An exposed tryptophan sits in a loop at the edge of this binding site, beside a face of β-strands on an Ig-like C2-type domain of human Contactin-1.

Target sequence: PTFEMNPMKKKILAAKGGRVIIECKPKAAPKPKFSWSKGTEWLVNSSRILIWEDGSLEINNITRNDGGIYTCFAENNRGKANSTGTLV

The starting design was a helical minibinder of 93 residues: SALIRRLFRAAKRIFKKIEAKVQKMEGKELEKGLKLMSSINFNVMRAMRAKSFRDKLRYMRNAFRFLIKAARHAGVPEKDAREALRMLREGSQ

Here is the predicted structure of the unmutated complex.
């Protein structure tokens, strides 16, 4: 996978109490497996935080604590890549 | 192991200091900051999943090399990251 042409948005704005969807659209064949981190910690699916099959990360009920640096990791048998942005 | 846990804590602490600075950047500075932070995260996350102690150390060594670069970029003191890298070199082999 590569993010050369399709990096994540560098700055993502979200309102307290709202919902944000962060896209992760690397160029990859075959379709990669997606993982997400906030800072240096893995994110896992929950009622509030959803990682979709297309790689998108959905965060509901935004709080101030959701601010930070988010990284999408994409991996298939051909390689691995990552892209990073910040949620304000 | 105690060494690995200590290194993860140090990386997390230093990362958060740099994160606070990078979030306030704009344009080219932000882009460079985020690329460095991405390289740190890649190595830390790979270290977490690595099966061998040797691979964990290799990934953490790379993570701290990028932490030094990111600290320099963000104006955060480099000494904690440098000390961690010294510990890694002394603790391997």
């Amino acid at each position: 996978p590569t993010f050369e042409m399709n990096p994540m948005k560098k700055k993502i704005l979200a309102a307290k109490g709202g919902r944000v969807i962060i896209e992760c659209k690397p160029k990859a064949a075959p379709k990669p497996k997606f993982s997400w981190s906030k800072g240096t910690e893995w994110l896992v699916n929950s009622s509030r935080i959803l990682i979709w099959e297309d790689g998108s990360l959905e965060i509901n009920n935004i709080t101030r604590n959701d601010g930070g640096i988010y990284t999408c990791f994409a991996e298939n048998n051909r390689g691995k890549a990552n892209s990073t942005g910040t949620l304000v | 192991s105690a060494l690995i846990r200590r290194l993860f804590r140090a990386a997390k602490r230093i990362f958060k200091k740099i994160e606070a600075k990078v979030q306030k950047m704009e344009g080219k500075e932000l882009e460079k900051g985020l690329k460095l932070m991405s390289s740190i995260n890649f190595n830390v996350m790979r270290a977490m999943r690595a099966k061998s102690f040797r691979d964990k150390l290799r990934y953490m060594r790379n993570a701290f090399r990028f932490l030094i670069k990111a600290a320099r970029h963000a104006g955060v003191p480099e000494k904690d990251a440098r000390e961690a890298l010294r510990m890694l070199r002394e603790g391997s082999q």

Every structure and binding effect described here was predicted by computation, and none was measured. Each trial mutated the best design so far and was compared with it.

## Trial 1: Phe42Leu

Phe42Leu, in binder helix 2, was predicted to be harmless, but brought no gain and was not kept. Phenylalanine had rested against target Phe73, Lys80 and Asn82, whereas leucine reached only Phe73. Binder Arg46 also lost its salt bridge to target Glu75 and its packing against Lys80, so these contacts seemed dispensable.

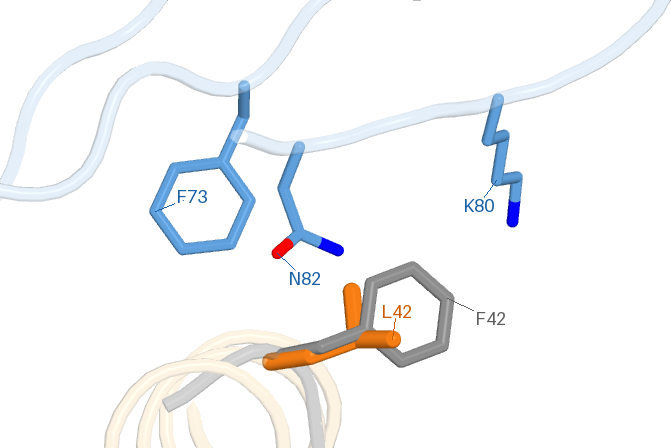
Phe42Leu, with the old side chain gray, the new one orange, and target Phe73, Lys80 and Asn82 blue. Here and below, any dashes link polar atoms that lie close in one sampled model; the description keeps to bonds found in a majority of the models.

## Trial 2: Met45Glu and Arg49Lys

Together, Met45Glu and Arg49Lys in helix 2 scored below the starting design. Methionine had covered target Thr40, Glu41, Trp42 and Phe73, while arginine leaned on Trp42. The variant could not be placed reliably. A carboxylate may suit this aromatic and acidic patch poorly, but neither mutation was tested alone.

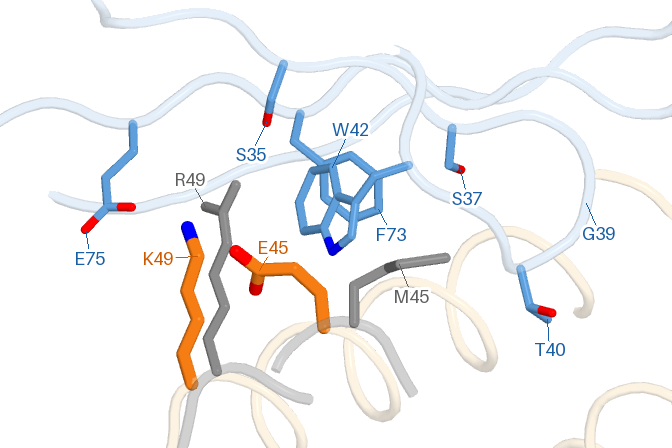
Met45Glu and Arg49Lys near target Thr40, Trp42, Phe73 and Glu75.

## Trial 3: Leu34Met and Met45Leu

The helix 2 pair Leu34Met and Met45Leu was predicted to diminish binding. Leu34 had touched target Lys10, Ile69 and Gly85, and Met45 the patch around Trp42. No dependable complex emerged. Both mutations preserved hydrophobicity, suggesting that shape mattered at one or both positions.

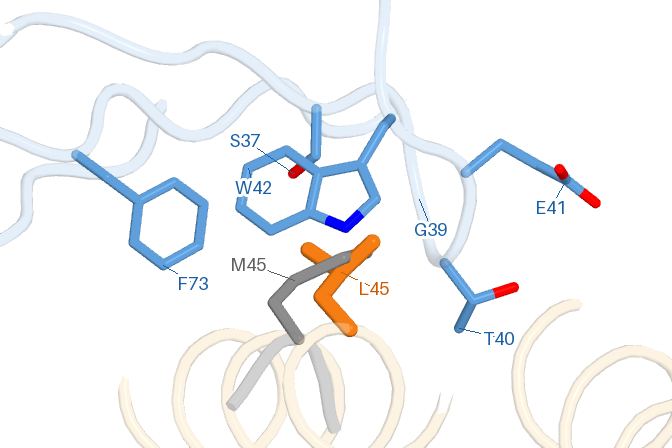
Met45Leu beside target Thr40, Glu41, Trp42 and Phe73.

## Trial 4: Glu19Val

In helix 1, Glu19Val was predicted to be harmful. Glutamate had lain against target Gly68 and Ile69 and hydrogen-bonded to the Ile69 backbone. Valine's side chain cannot make that bond, a plausible cause, although the new geometry was uncertain.

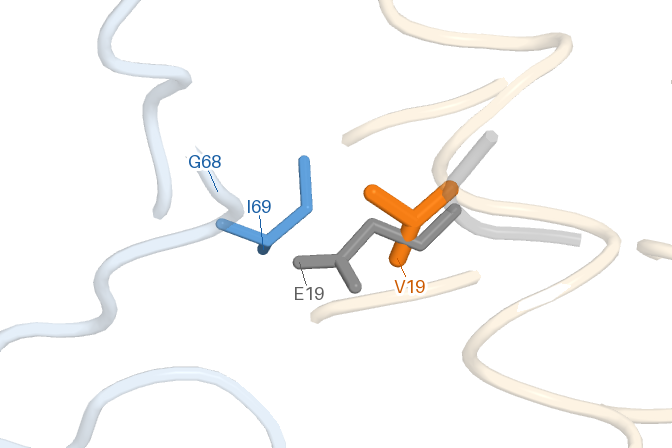
Glu19Val next to target Gly68 and Ile69.

## Trial 5: Lys12Gln

Lys12Gln, in helix 1, scored level with the starting design and was not adopted. A salt bridge to target Glu41 gave way to hydrogen bonds with Thr40 and Glu41, and binder Phe15 gained contact with target Ile69. Neutral polar contacts could apparently replace the charge pair.

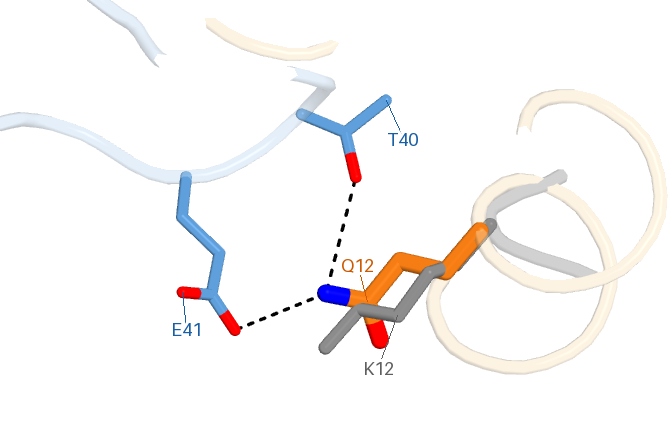
Lys12Gln facing target Thr40 and Glu41.

## Trial 6: Leu30Tyr

Leu30Tyr, early in helix 2, was predicted to diminish binding. Leucine had nestled against target Lys11, whose long side chain offers some nonpolar surface. The larger ring may have fitted badly, but no trustworthy structure was available to show this.

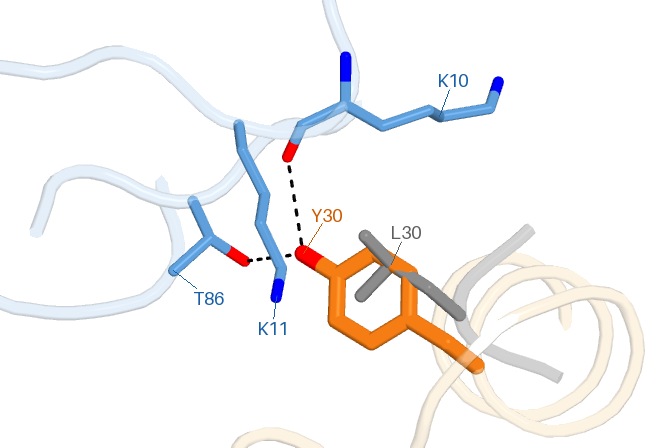
Leu30Tyr among target Lys10, Lys11 and Thr86.

## Trial 7: Met48Arg

Met48Arg, in helix 2, was predicted to boost binding and was carried forward. Methionine had only grazed target Thr40 and Trp42. Arginine hydrogen-bonded to the Thr40 backbone and formed a salt bridge with Glu41, probably making better use of this polar loop. Elsewhere, binder Phe15 and Val22 settled onto target Ile69, while binder Phe42 lost contact with target Phe73.

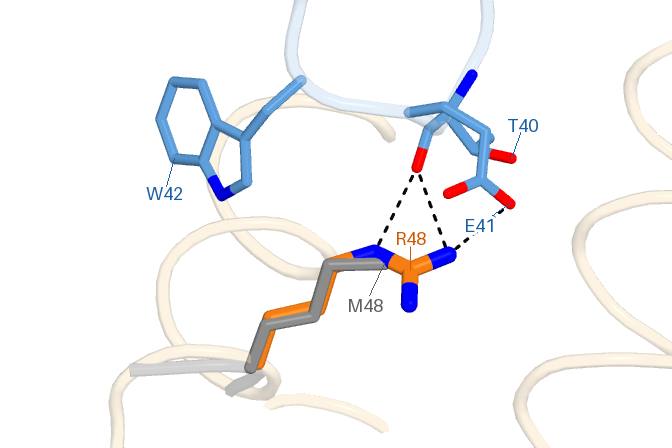
Met48Arg alongside target Thr40, Glu41 and Trp42.

## Trial 8: Gln23Tyr

Gln23Tyr, in helix 1, scored far below the best design so far. Glutamine had touched target Gly68 and hydrogen-bonded to Thr86 and the Leu87 backbone. A rigid, bulky tyrosine probably could not reproduce the amide's geometry, though its placement remained unresolved.

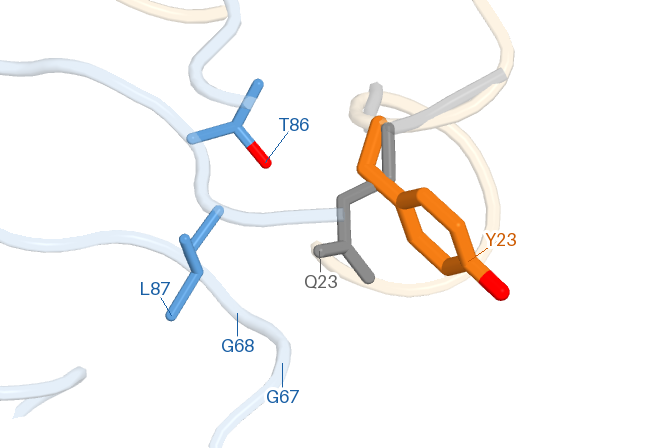
Gln23Tyr near target Gly67, Gly68, Thr86 and Leu87.

## Trial 9: Arg46Glu

The charge reversal Arg46Glu, in helix 2, was predicted to be helpful and was retained. Arginine had pressed against target Lys80, bringing positive charges together. Glutamate kept the packing and turned a likely repulsion into a salt bridge. Binder Arg49 also paired with target Glu75, although it now lay near Lys80 itself.

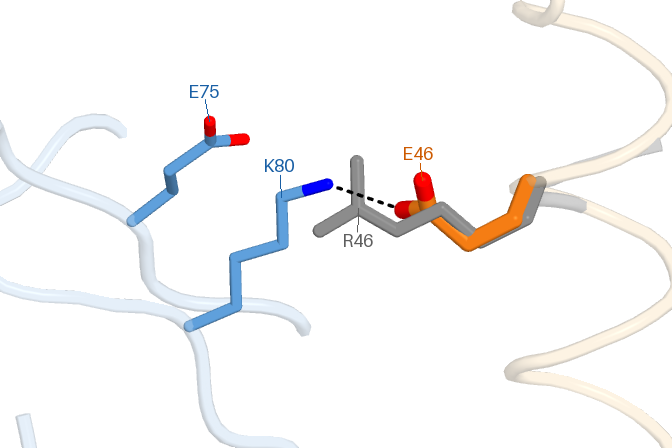
Arg46Glu with target Glu75 and Lys80.

## Trial 10: Ser38Gly

Ser38Gly, in helix 2, scored above the best design so far and took its place. Serine had hydrogen-bonded to target Asn82 and Thr84, which glycine merely brushed. Meanwhile, binder Leu34 gained packing with target Thr84, and binder Phe42 returned to target Phe73. Removing the side chain may have let the helix sit better, outweighing the lost bonds.

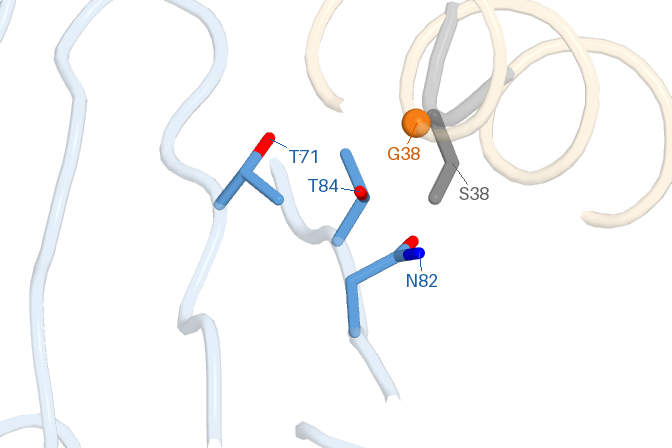
Ser38Gly opposite target Thr71, Asn82 and Thr84.

## Trial 11: Lys12Met

Lys12Met was predicted to be harmful. The salt bridge from helix 1 to target Glu41 disappeared, and methionine scarcely reached the loop. Binder Arg49 also left target Trp42, while Gln23 and Val44 of the binder gained packing. Since glutamine had been tolerated earlier, this position seemed to need polarity more than charge.

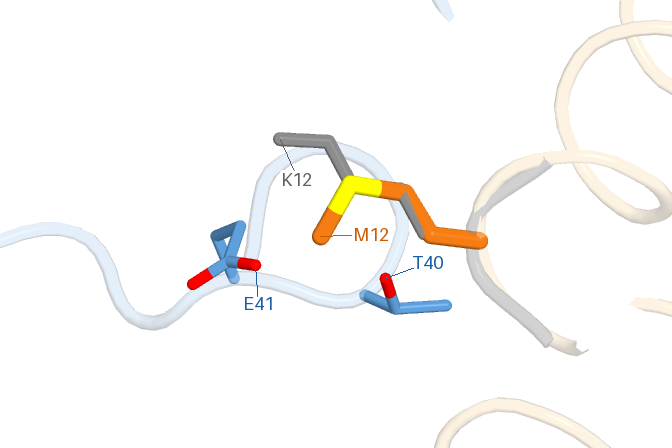
Lys12Met beside target Thr40 and Glu41.

## Trial 12: Leu30Arg

Leu30Arg was predicted to diminish binding sharply. Arginine still lay against target Lys11 and added a hydrogen bond to Thr86, but it put a positive charge beside the lysine. Binder Gln23 lost its bonds to target Thr86 and Leu87, and binder Val22 left target Ile69. Both repulsion and the disturbance of helix 1 may have contributed.

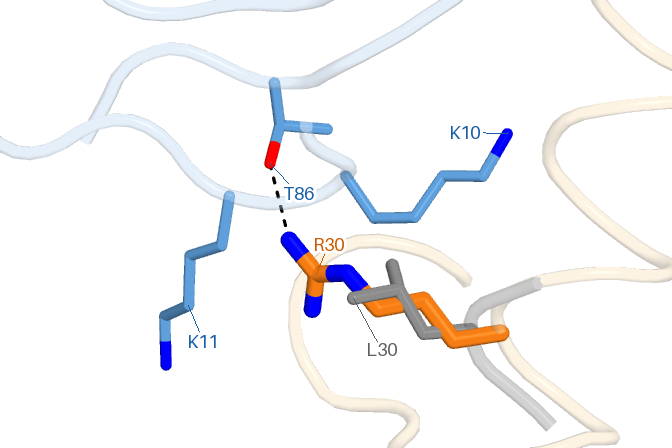
Leu30Arg near target Lys10, Lys11 and Thr86.

## Trial 13: Glu46Arg

The reversion Glu46Arg scored below the best design so far. Arginine formed a salt bridge with target Glu75, but replaced the attraction to Lys80 with like charges in contact. This agreed with trial 9 and suggested that Lys80 set the charge preference here.

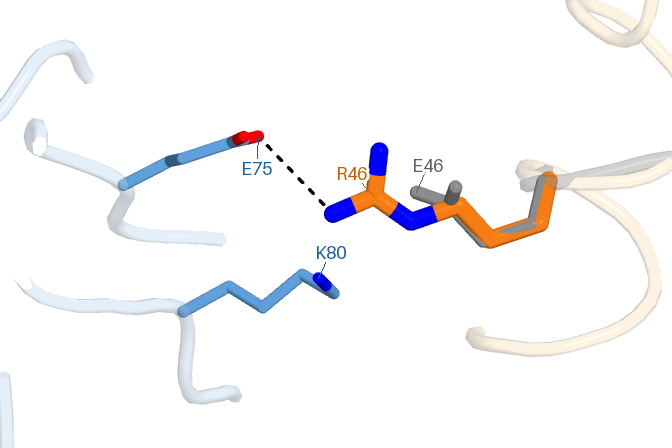
Glu46Arg facing target Glu75 and Lys80.

## Trial 14: Asn41Leu

Asn41Leu, midway along helix 2, was predicted to be very harmful. Asparagine had hydrogen-bonded to target Thr71 and the Gly39 backbone, whereas leucine pressed against Gly39 and Thr40. Despite some new packing elsewhere, binder Phe15, Glu19 and Gln23 lost contacts with target Ile69, Gly68 and Leu87, respectively. Either the missing bonds or awkward bulk could have been responsible.

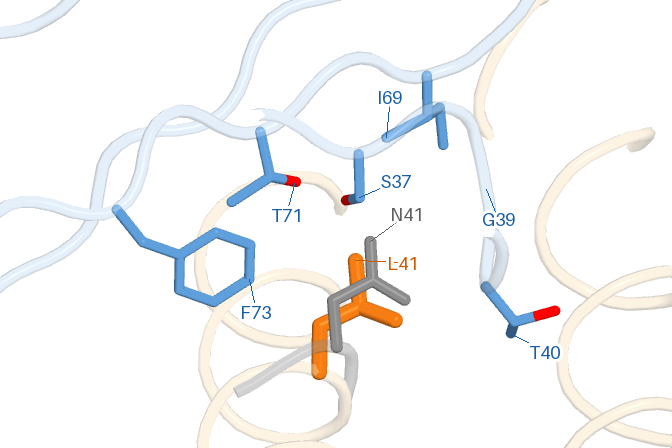
Asn41Leu among target Gly39, Thr40, Thr71 and Phe73.

## Trial 15: Asn41Ala and Leu88Val

Combining Asn41Ala with Leu88Val was predicted to boost binding, and both were kept. Alanine also gave up asparagine's hydrogen bonds and only skimmed the target, but binder Val44 gained packing with target Thr40, as did binder Met45 with target Ser37. This pointed toward bulk as leucine's problem in trial 14. Position 88, in helix 4, had no consistent target contact before or after, yet its contribution could not be separated from alanine's.

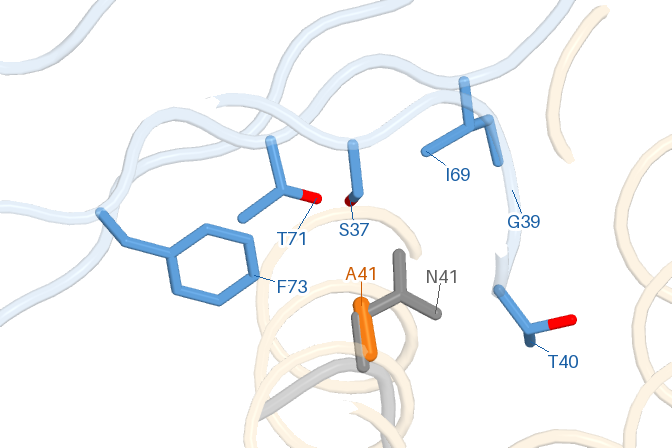
Asn41Ala opposite target Ser37, Gly39, Thr71 and Phe73.

## Trial 16: Met45Arg

Met45Arg left predicted binding about unchanged and was not carried forward. Of methionine's broad packing, arginine kept only the contact with target Phe73, adding a hydrogen bond to Ser35. Binder Lys12 and Ala41 gained packing with target Glu41 and Thr71, respectively. A long, flexible side chain may therefore suffice at position 45.

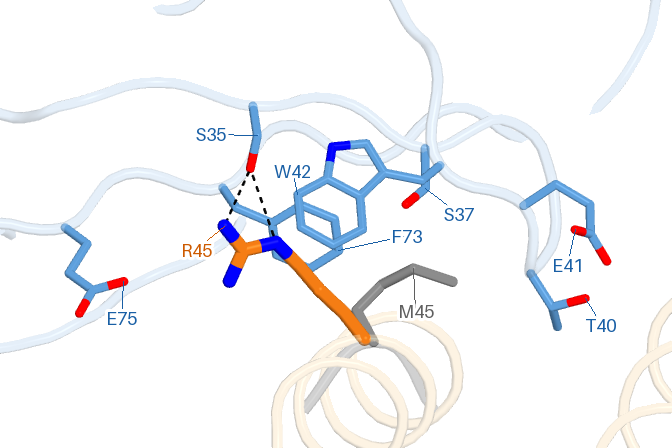
Met45Arg near target Ser35, Trp42 and Phe73.

## The best design and the target's preferences

The best design overall came from trial 15 and scored far above the start, with a confidently predicted interface. It carried Ser38Gly, Asn41Ala, Arg46Glu, Met48Arg and Leu88Val.

Final sequence: SALIRRLFRAAKRIFKKIEAKVQKMEGKELEKGLKLMGSIAFNVMEARRAKSFRDKLRYMRNAFRFLIKAARHAGVPEKDAREALRMVREGSQ

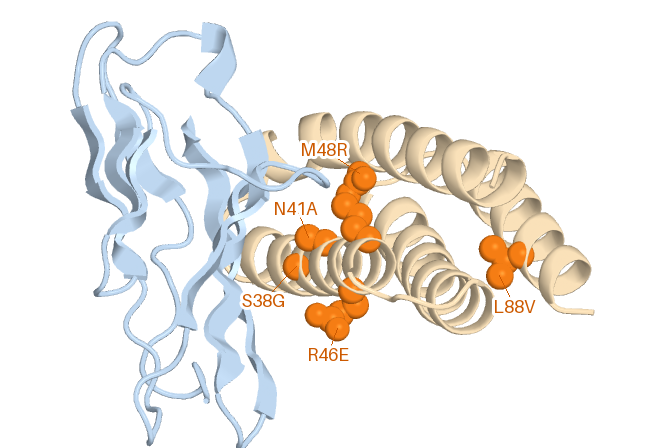
The final complex, with the target pale blue, the binder pale orange and the side chains that differ from the start as orange spheres.

The predictions favored a binder that laid helices 1 and 2 across the strands and the tryptophan loop. Binder Phe15, Val22, Leu34 and Met37 gathered around target Ile69, while Met45 covered target Trp42 and Phe73. Leucine was tolerated at position 42 and arginine at 45. Small residues were favored at 38 and probably 41, even at the expense of hydrogen bonds.

Around this core, the preferred binder offered Glu19 to the backbone of target Ile69, Gln23 to Thr86 and Leu87, and Leu30 to Lys11. It met target Glu41 with arginine at 48 and lysine or glutamine at 12, and target Lys80 with glutamate at 46. The predictions argued against leucine at 41, tyrosine at 23 or 30, arginine at 30 or 46, and nonpolar replacements at 12 or 19.